The target is a DUF3127 domain-containing protein from Bacteroidota.

Target sequence: MSFEITGKLVVKYNTMQRSETFKTREFVIEKSDDINGRVITNYIKFQAVQDRTAIVDRFQEGENVKVYFNIKGTRWEKDGKVNYITNLDAWRMESIVANTPGVDPQPNYGGSQEFSGGAAPAATSNVDDLPF

Starting minibinder sequence: SEFLRDFDIERYSDINEQLEVLARFRREYERRLGGEGRLYREMARALRRAEDADPEEMRYLMDHLSYLSDRMKEELEAQ

A model of the two together, with the target as the first chain:
Amino acid sequence: MSFEITGKLVVKYNTMQRSETFKTREFVIEKSDDINGRVITNYIKFQAVQDRTAIVDRFQEGENVKVYFNIKGTRWEKDGKVNYITNLDAWRMESIVANTPGVDPQPNYGGSQEFSGGAAPAATSNVDDLPF
Amino acid sequence: SEFLRDFDIERYSDINEQLEVLARFRREYERRLGGEGRLYREMARALRRAEDADPEEMRYLMDHLSYLSDRMKEELEAQ
Repeated sequence: MSFEITGKLVVKYNTMQRSETFKTREFVIEKSDDINGRVITNYIKFQAVQDRTAIVDRFQEGENVKVYFNIKGTRWEKDGKVNYITNLDAWRMESIVANTPGVDPQPNYGGSQEFSGGAAPAATSNVDDLPF
Repeated sequence: SEFLRDFDIERYSDINEQLEVLARFRREYERRLGGEGRLYREMARALRRAEDADPEEMRYLMDHLSYLSDRMKEELEAQ
């Protein structure tokens, strides 16, 4: 299931090499909503894997971005205890072009438009550069 | 490629079922292509790690196993 969110990129963690063939990268989006004059802020941690770890490279902490992601949830019973594990798997990131304070926001560029229910691209590693 | 449908872990949302499918897939891969390749060794190691993983580690481990499975399926289809 494909989703999107806008917010401020507040943490870029380094890419973590988990094995000779597998890498992951986490990052955090600050989502602030103004509800009846009260600001409610959430910090949402996302993961990108393999080639998708690079989607974060061109953005800096403090930038407003749109993140496209999938939600994956699994159930795991171990030793009589049930765990529910949720992943927010990011596959695309775009800048949000902000206006100076004013009446006319800038239009989105090309593929920056927000959409609902869009299909994620196939989740494949594009390149295997690791030594074999 | 009909036999590869038997190894589709995305059919399941329970990790124990996914791990059982992956364990069967590892054995089938070994039977066809042997156990000397990097992908096989990584999968065998990751499956052993899963026996001791806590939930946080399992989250990464399942992503790793899914990646390895896809690459190993590509190798089998190339035969």

All structures and binding outcomes here are computational predictions, and none has been measured.

Round 1 makes three replacements in the starting binder, p.Arg59Ser, p.His64Tyr and p.Tyr67Asn, and computed binding goes down. All lie on helix 4. Ser59 hydrogen bonds to target Asn87 but lacks the arginine's salt bridge to Glu26, hydrogen bond to Gln47 and packing against Ile85. Tyr64 loses the histidine's hydrogen bond to target Ser19, and Asn67 gives up the aromatic contact with target Phe22. Any of these losses could matter, and the starting sequence remains the working design.

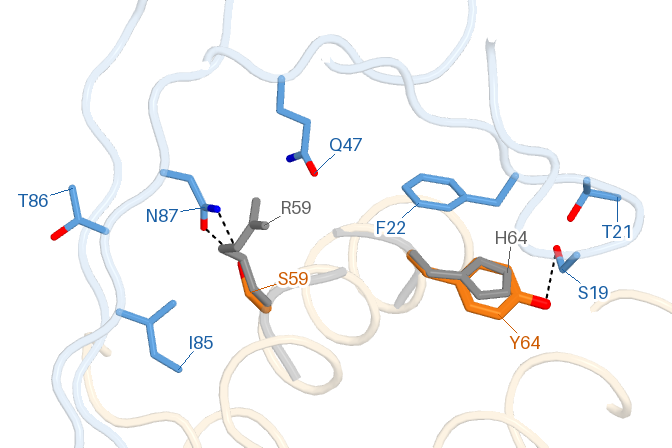
The replacements p.Arg59Ser and p.His64Tyr, with old side chains gray, new ones orange and target residues, including Ser19, Phe22 and Asn87, blue. Each close-up shows one of several predicted models, with close polar atoms joined by dashes; the text counts only contacts that most of the models share.

Round 2 tries p.Arg59His alone, which also lowers computed binding. The model cannot place the histidine reliably, so its contacts are unknown. Being shorter and mostly neutral, it is probably a poor substitute for an arginine that reaches the negatively charged target Glu26. Arg59 stays.

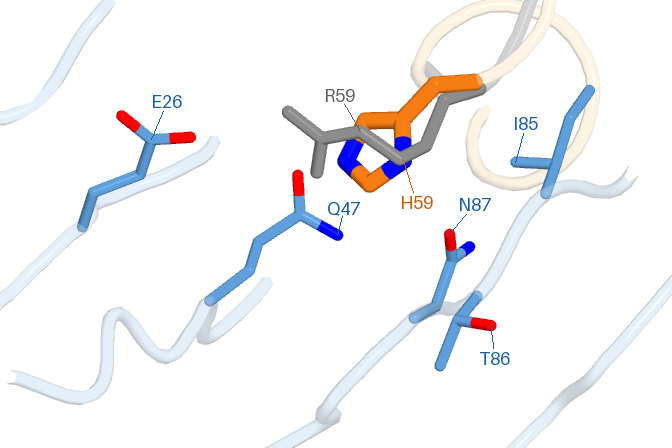
The site of p.Arg59His, with target Glu26, Gln47 and Ile85.

In round 3, p.Glu51Leu on helix 3 comes with p.His64Gln, and computed binding goes up. Binder residue 51 bonds to target Lys78 through its backbone with either side chain. Gln64, like the histidine, hydrogen bonds to target Ser19 and rests against Phe22, while binder Arg38 loses its salt bridge to target Glu20. These contacts do not explain the gain. Both replacements enter the working design.

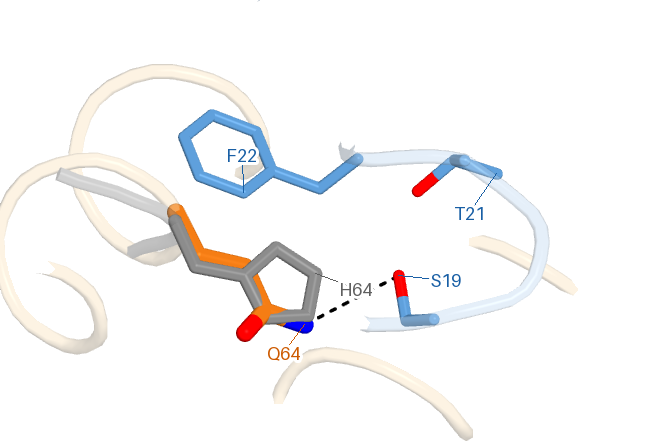
A view of p.His64Gln beside target Ser19, Thr21 and Phe22.

With p.Arg38Ile in round 4, computed binding rises again, and the replacement is kept. This helix 3 arginine, already without its salt bridge, only leans on target Thr21, whereas isoleucine lies against target Glu20. A compact hydrophobic side chain may cover this target loop at less cost than a flexible, charged one with no partner.

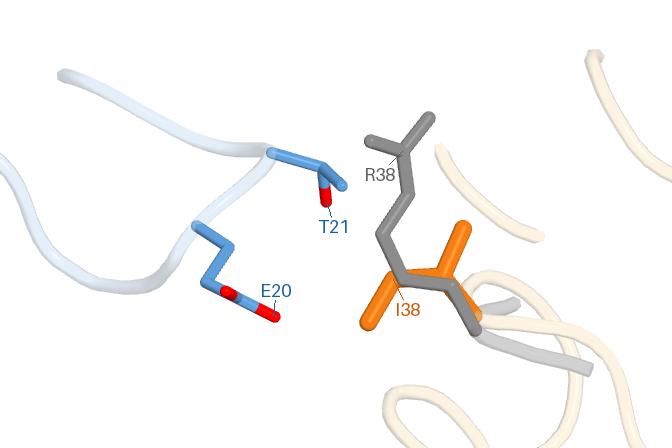
The replacement p.Arg38Ile next to target Glu20 and Thr21.

Round 5 pairs p.Asn16Asp with the reversal p.Leu51Glu. Computed binding falls, so neither is retained. On helix 2, Asn16 hydrogen bonds to the backbone of target Glu77, but Asp16 hardly reaches that residue or its neighbour Trp76. Aspartate lacks the amide's hydrogen bond donor, a plausible cause. Glu51 keeps the backbone bond to target Lys78, though it may still share the blame.

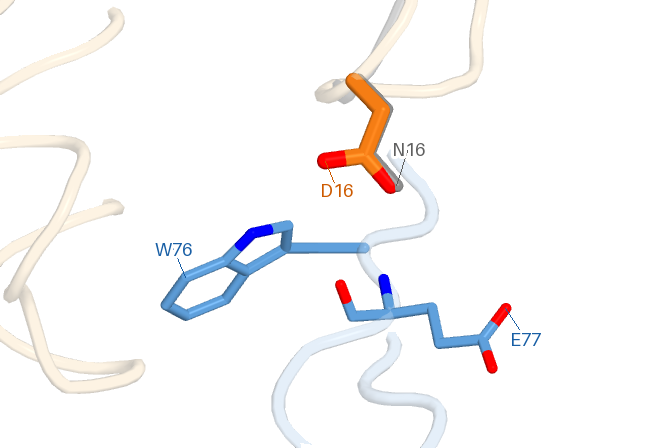
Target Trp76 and Glu77 around p.Asn16Asp.

Round 6 combines p.Ile15Thr, p.Asp54Asn and p.Arg59Asn, and computed binding drops sharply. Thr15 on helix 2 preserves the isoleucine's contacts with target Thr74, Arg75 and Trp76, and the binder's loop residue 54 remains peripheral. The clearest loss is at Asn59, which bonds to target Asn87 but no longer to Glu26 or Gln47. That fits the earlier results at this position, although its share is not isolated. The set is discarded.

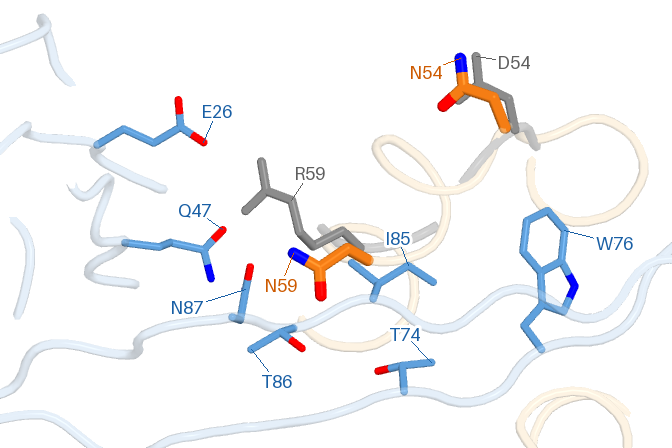
The replacements p.Arg59Asn and p.Asp54Asn, with target Glu26, Gln47, Trp76 and Asn87.

Round 7 introduces p.Asp63Ser on helix 4, and computed binding goes up. The aspartate forms a salt bridge with target Lys72 but also sits near target Asp89. Serine gives up that bridge and a hydrogen bond to target Asn87, yet still touches Phe22 and bonds to Gln47. Binder Arg59 now bonds to that asparagine instead. Relief from like-charge repulsion may outweigh the lost bridge. Ser63 joins the working design.

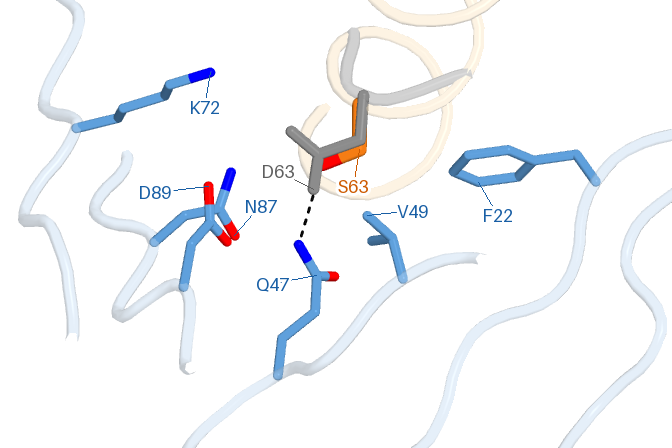
A view of p.Asp63Ser among target Phe22, Gln47, Lys72 and Asp89.

In round 8, p.Glu42Arg on helix 3 sends computed binding far down. Glu42 hydrogen bonds to target Ser19 and Thr21 and to the backbone of Glu20 and Thr21, whereas arginine merely rests on Thr21. The binder also shifts, and its Ser13 and Asp14 lose their original bonds to target Arg75. A positive charge looks attractive near target Glu20, but this loop seems to need a hydrogen bond acceptor. Glu42 stays.

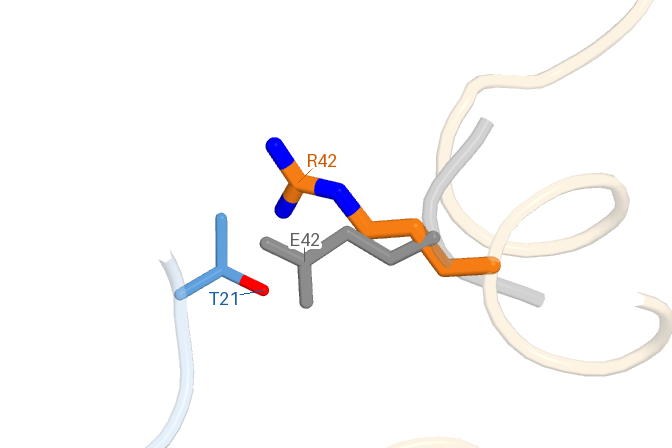
The replacement p.Glu42Arg near target Thr21, with the old binder overlaid on the new pose.

Round 9 tests p.Leu39Tyr with p.Tyr60Asp, and computed binding falls steeply. Tyr39 on helix 3 gains packing against target Thr21. On helix 4, Asp60 forms a salt bridge with target Arg18 but brings negative charge close to Glu26, a hydrogen bond partner of the former tyrosine. Binder Asp14 also loses its salt bridge to target Arg75. The repulsion and such distant losses may outweigh the new contacts, and the pair is dropped.

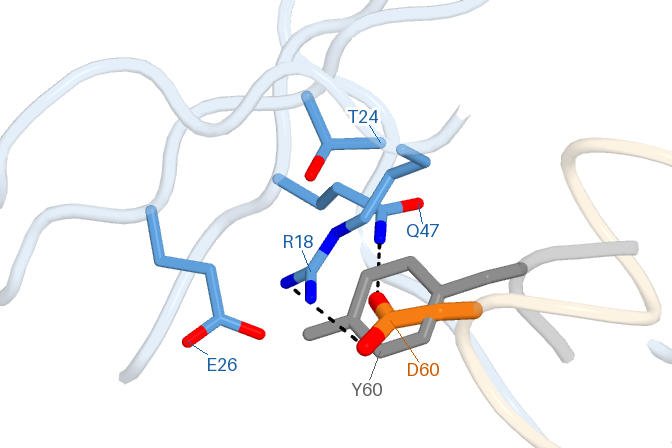
Target Arg18, Thr24, Glu26 and Gln47 around p.Tyr60Asp.

Round 10 brings p.Glu10Asp and p.Glu42Asn, which together lower computed binding. Asp10, in a binder loop, gains a salt bridge to target Lys72. Asn42 still bonds to target Thr21 but loses the bonds to Ser19 and the loop backbone. A neutral amide probably holds this site less well than a carboxylate. The working design is unchanged.

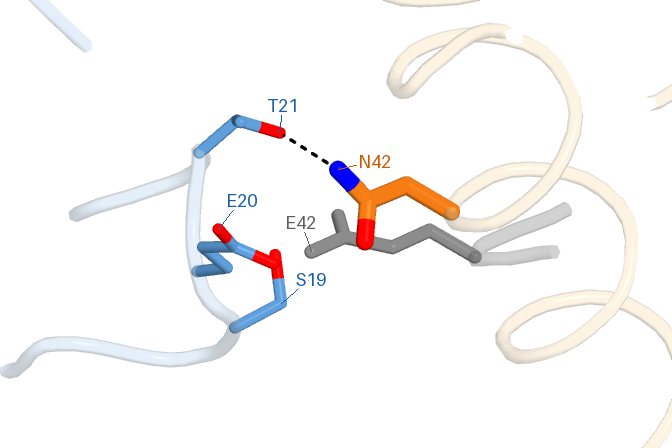
The site of p.Glu42Asn, with target Ser19, Glu20 and Thr21.

The replacements in round 11 are p.Gln18Met, p.Ala53Pro and p.Met58Leu, and computed binding goes down a long way. Binder residue 18 has little contact in either form. Pro53, in the loop before helix 4, loses the alanine's backbone bond to target Lys78. Leu58 touches target Ile85 but, unlike methionine, misses Trp76, which also loses contact with binder Asn16 and Pro55. Loosening around this tryptophan is a likely cause, though no single replacement can be blamed. None is kept.

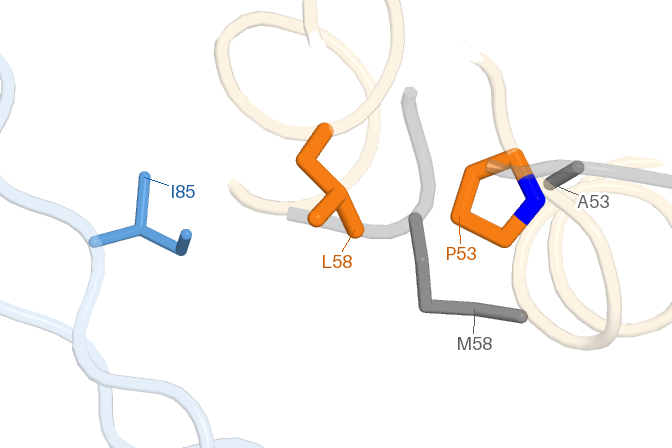
The replacements p.Met58Leu and p.Ala53Pro with target Ile85, the old binder overlaid on the new pose.

Round 12 makes p.Glu42Leu alone, and computed binding drops heavily. Leucine maintains the packing against target Thr21, but its side chain cannot hydrogen bond, and binder Ile38 loses contact with the same loop. Removing the like charge near target Glu20 apparently cannot repay the lost polar bonds, so the glutamate remains.

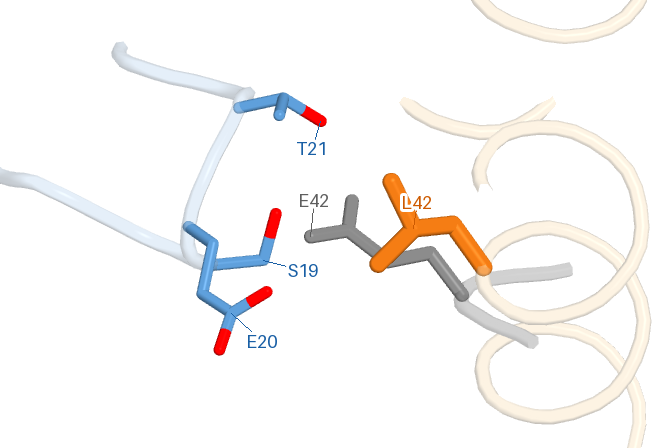
A view of p.Glu42Leu beside target Ser19, Glu20 and Thr21.

After p.Ser66Asp in round 13, computed binding holds about level. The helix 4 serine has no lasting contact, while aspartate forms a salt bridge with target Lys72. Charged groups give up favorable interactions with water when they pair, which may cancel the benefit here. The working design keeps Ser66.

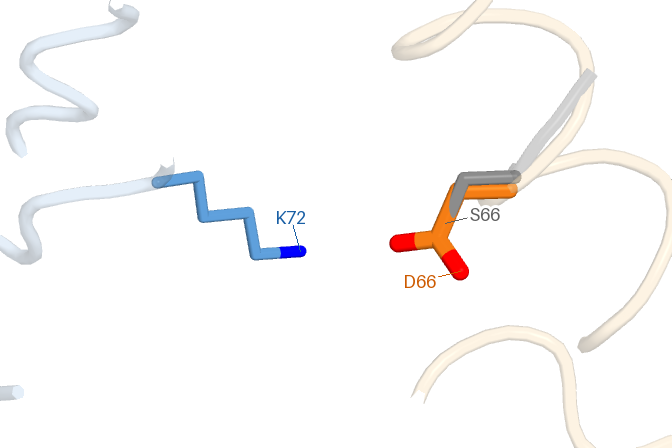
The replacement p.Ser66Asp next to target Lys72.

Round 14 combines p.Glu42Asp, p.Tyr60Phe and p.Ser66Glu, and computed binding goes up. The shorter Asp42 retains hydrogen bonds to target Ser19 and Thr21, though not to the loop backbone. Phe60 trades the tyrosine's hydrogen bonds for broader packing across target Arg18, Thr24 and Glu26. Glu66 pairs with target Lys72, although a similar bridge makes little difference in round 13. The credit cannot be divided, and all three are carried forward.

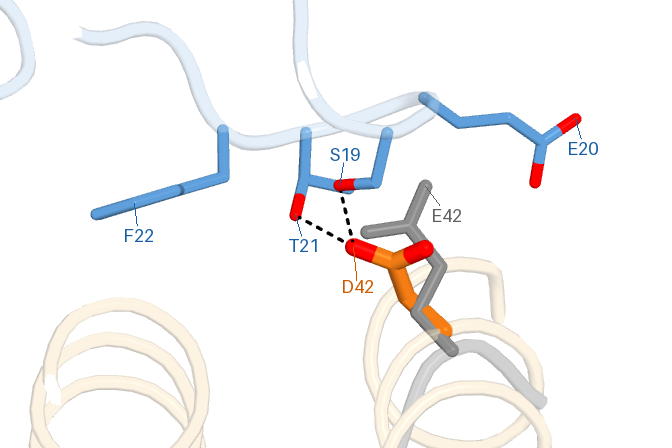
Target Ser19, Glu20, Thr21 and Phe22 around p.Glu42Asp.

In round 15, the reversal p.Ser63Asp brings computed binding down. Aspartate regains its salt bridge to target Lys72 and hydrogen bond to Asn87, but again lies near the target's Asp89. The exchange now favors serine in both directions, supporting the idea that repulsion costs more here than the extra bonds provide. Ser63 stays.

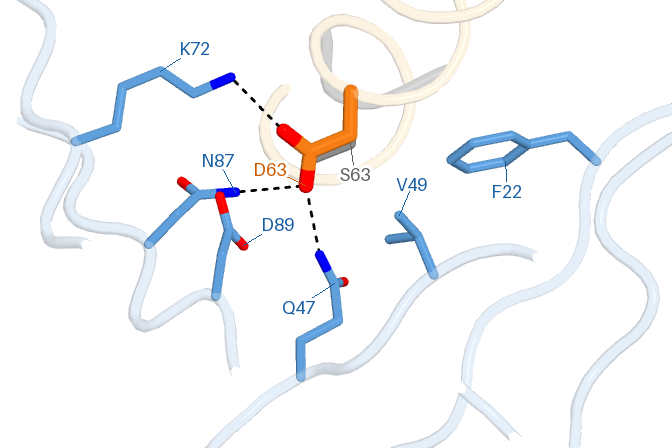
The site of p.Ser63Asp, with target Lys72, Asn87 and Asp89.

Round 16 tries p.Phe60Asp, and computed binding plunges. Aspartate gains a salt bridge to target Arg18 and a hydrogen bond to Gln47, but the ring's packing over the target strands disappears. Binder Arg59 and Ser63 also lose hydrogen bonds. With aspartate now tested alone, this patch appears to prefer a broad aromatic surface to a small charged group. Phe60 is retained.

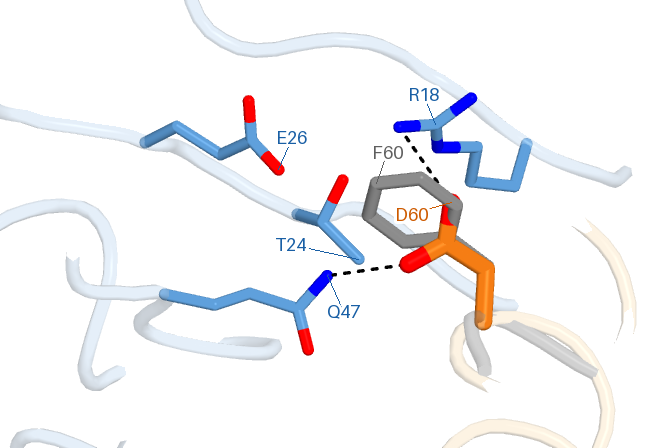
A view of p.Phe60Asp among target Arg18, Thr24, Glu26 and Gln47.

Round 17 joins p.Leu4Phe to the reversal p.Asp42Glu, and computed binding declines. Residue 4, on binder helix 1, makes no lasting target contact either way. Glu42 recovers its bonds to the target loop's backbone, while binder Phe60 loses contact with target Thr24. The shorter acid may seat the binder better, but an indirect effect of Phe4 is also possible. Neither replacement is adopted.

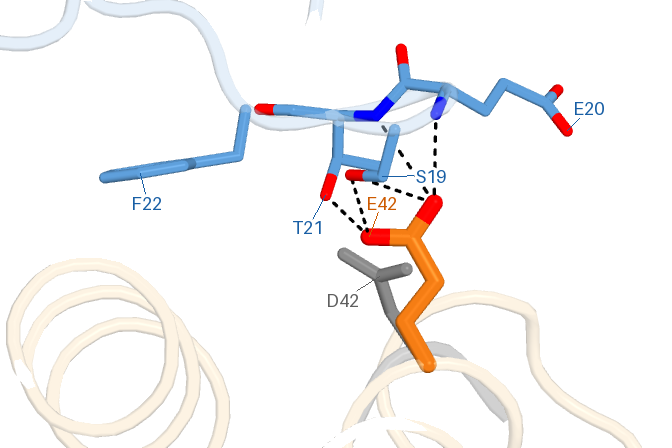
The replacement p.Asp42Glu beside target Ser19, Glu20 and Thr21.

The best design overall is the working design from round 14, with computed binding far above the start. It carries p.Arg38Ile, p.Glu42Asp, p.Glu51Leu, p.Tyr60Phe, p.Asp63Ser, p.His64Gln and p.Ser66Glu.

Final sequence: SEFLRDFDIERYSDINEQLEVLARFRREYERRLGGEGILYRDMARALRRALDADPEEMRFLMSQLEYLSDRMKEELEAQ

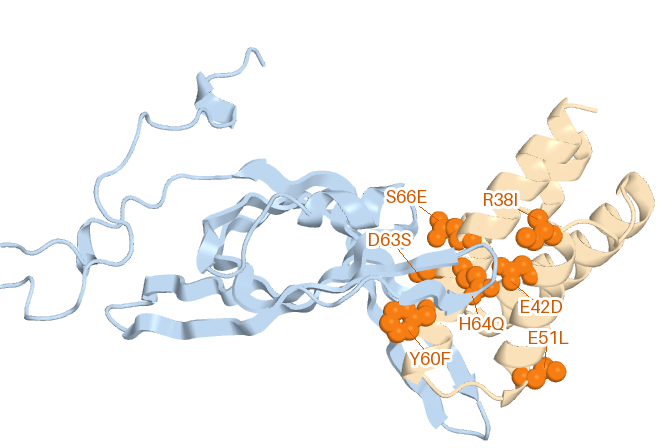
The whole final complex, with the target pale blue, the binder pale orange and side chains that differ from the start as orange spheres.

Against this target, the predictions favor a carboxylate at binder position 42 to accept hydrogen bonds from target Ser19 and Thr21. On helix 4 they favor arginine at 59 to reach target Glu26, an aromatic ring at 60 against target Arg18, and a small, neutral, polar residue at 63. Isoleucine suits position 38, while binder Leu51, Gln64 and Glu66 bring gains only in combinations. The contacts of binder residues 13 to 16, Pro55 and Met58 around target Arg75 and Trp76 appear worth preserving.

The predictions disfavor arginine or leucine at 42, shorter side chains at 59, and aspartate at 60 or 63. A new salt bridge alone is a poor guide, because its predicted value seems to depend on the neighbouring charges and on the packing it displaces.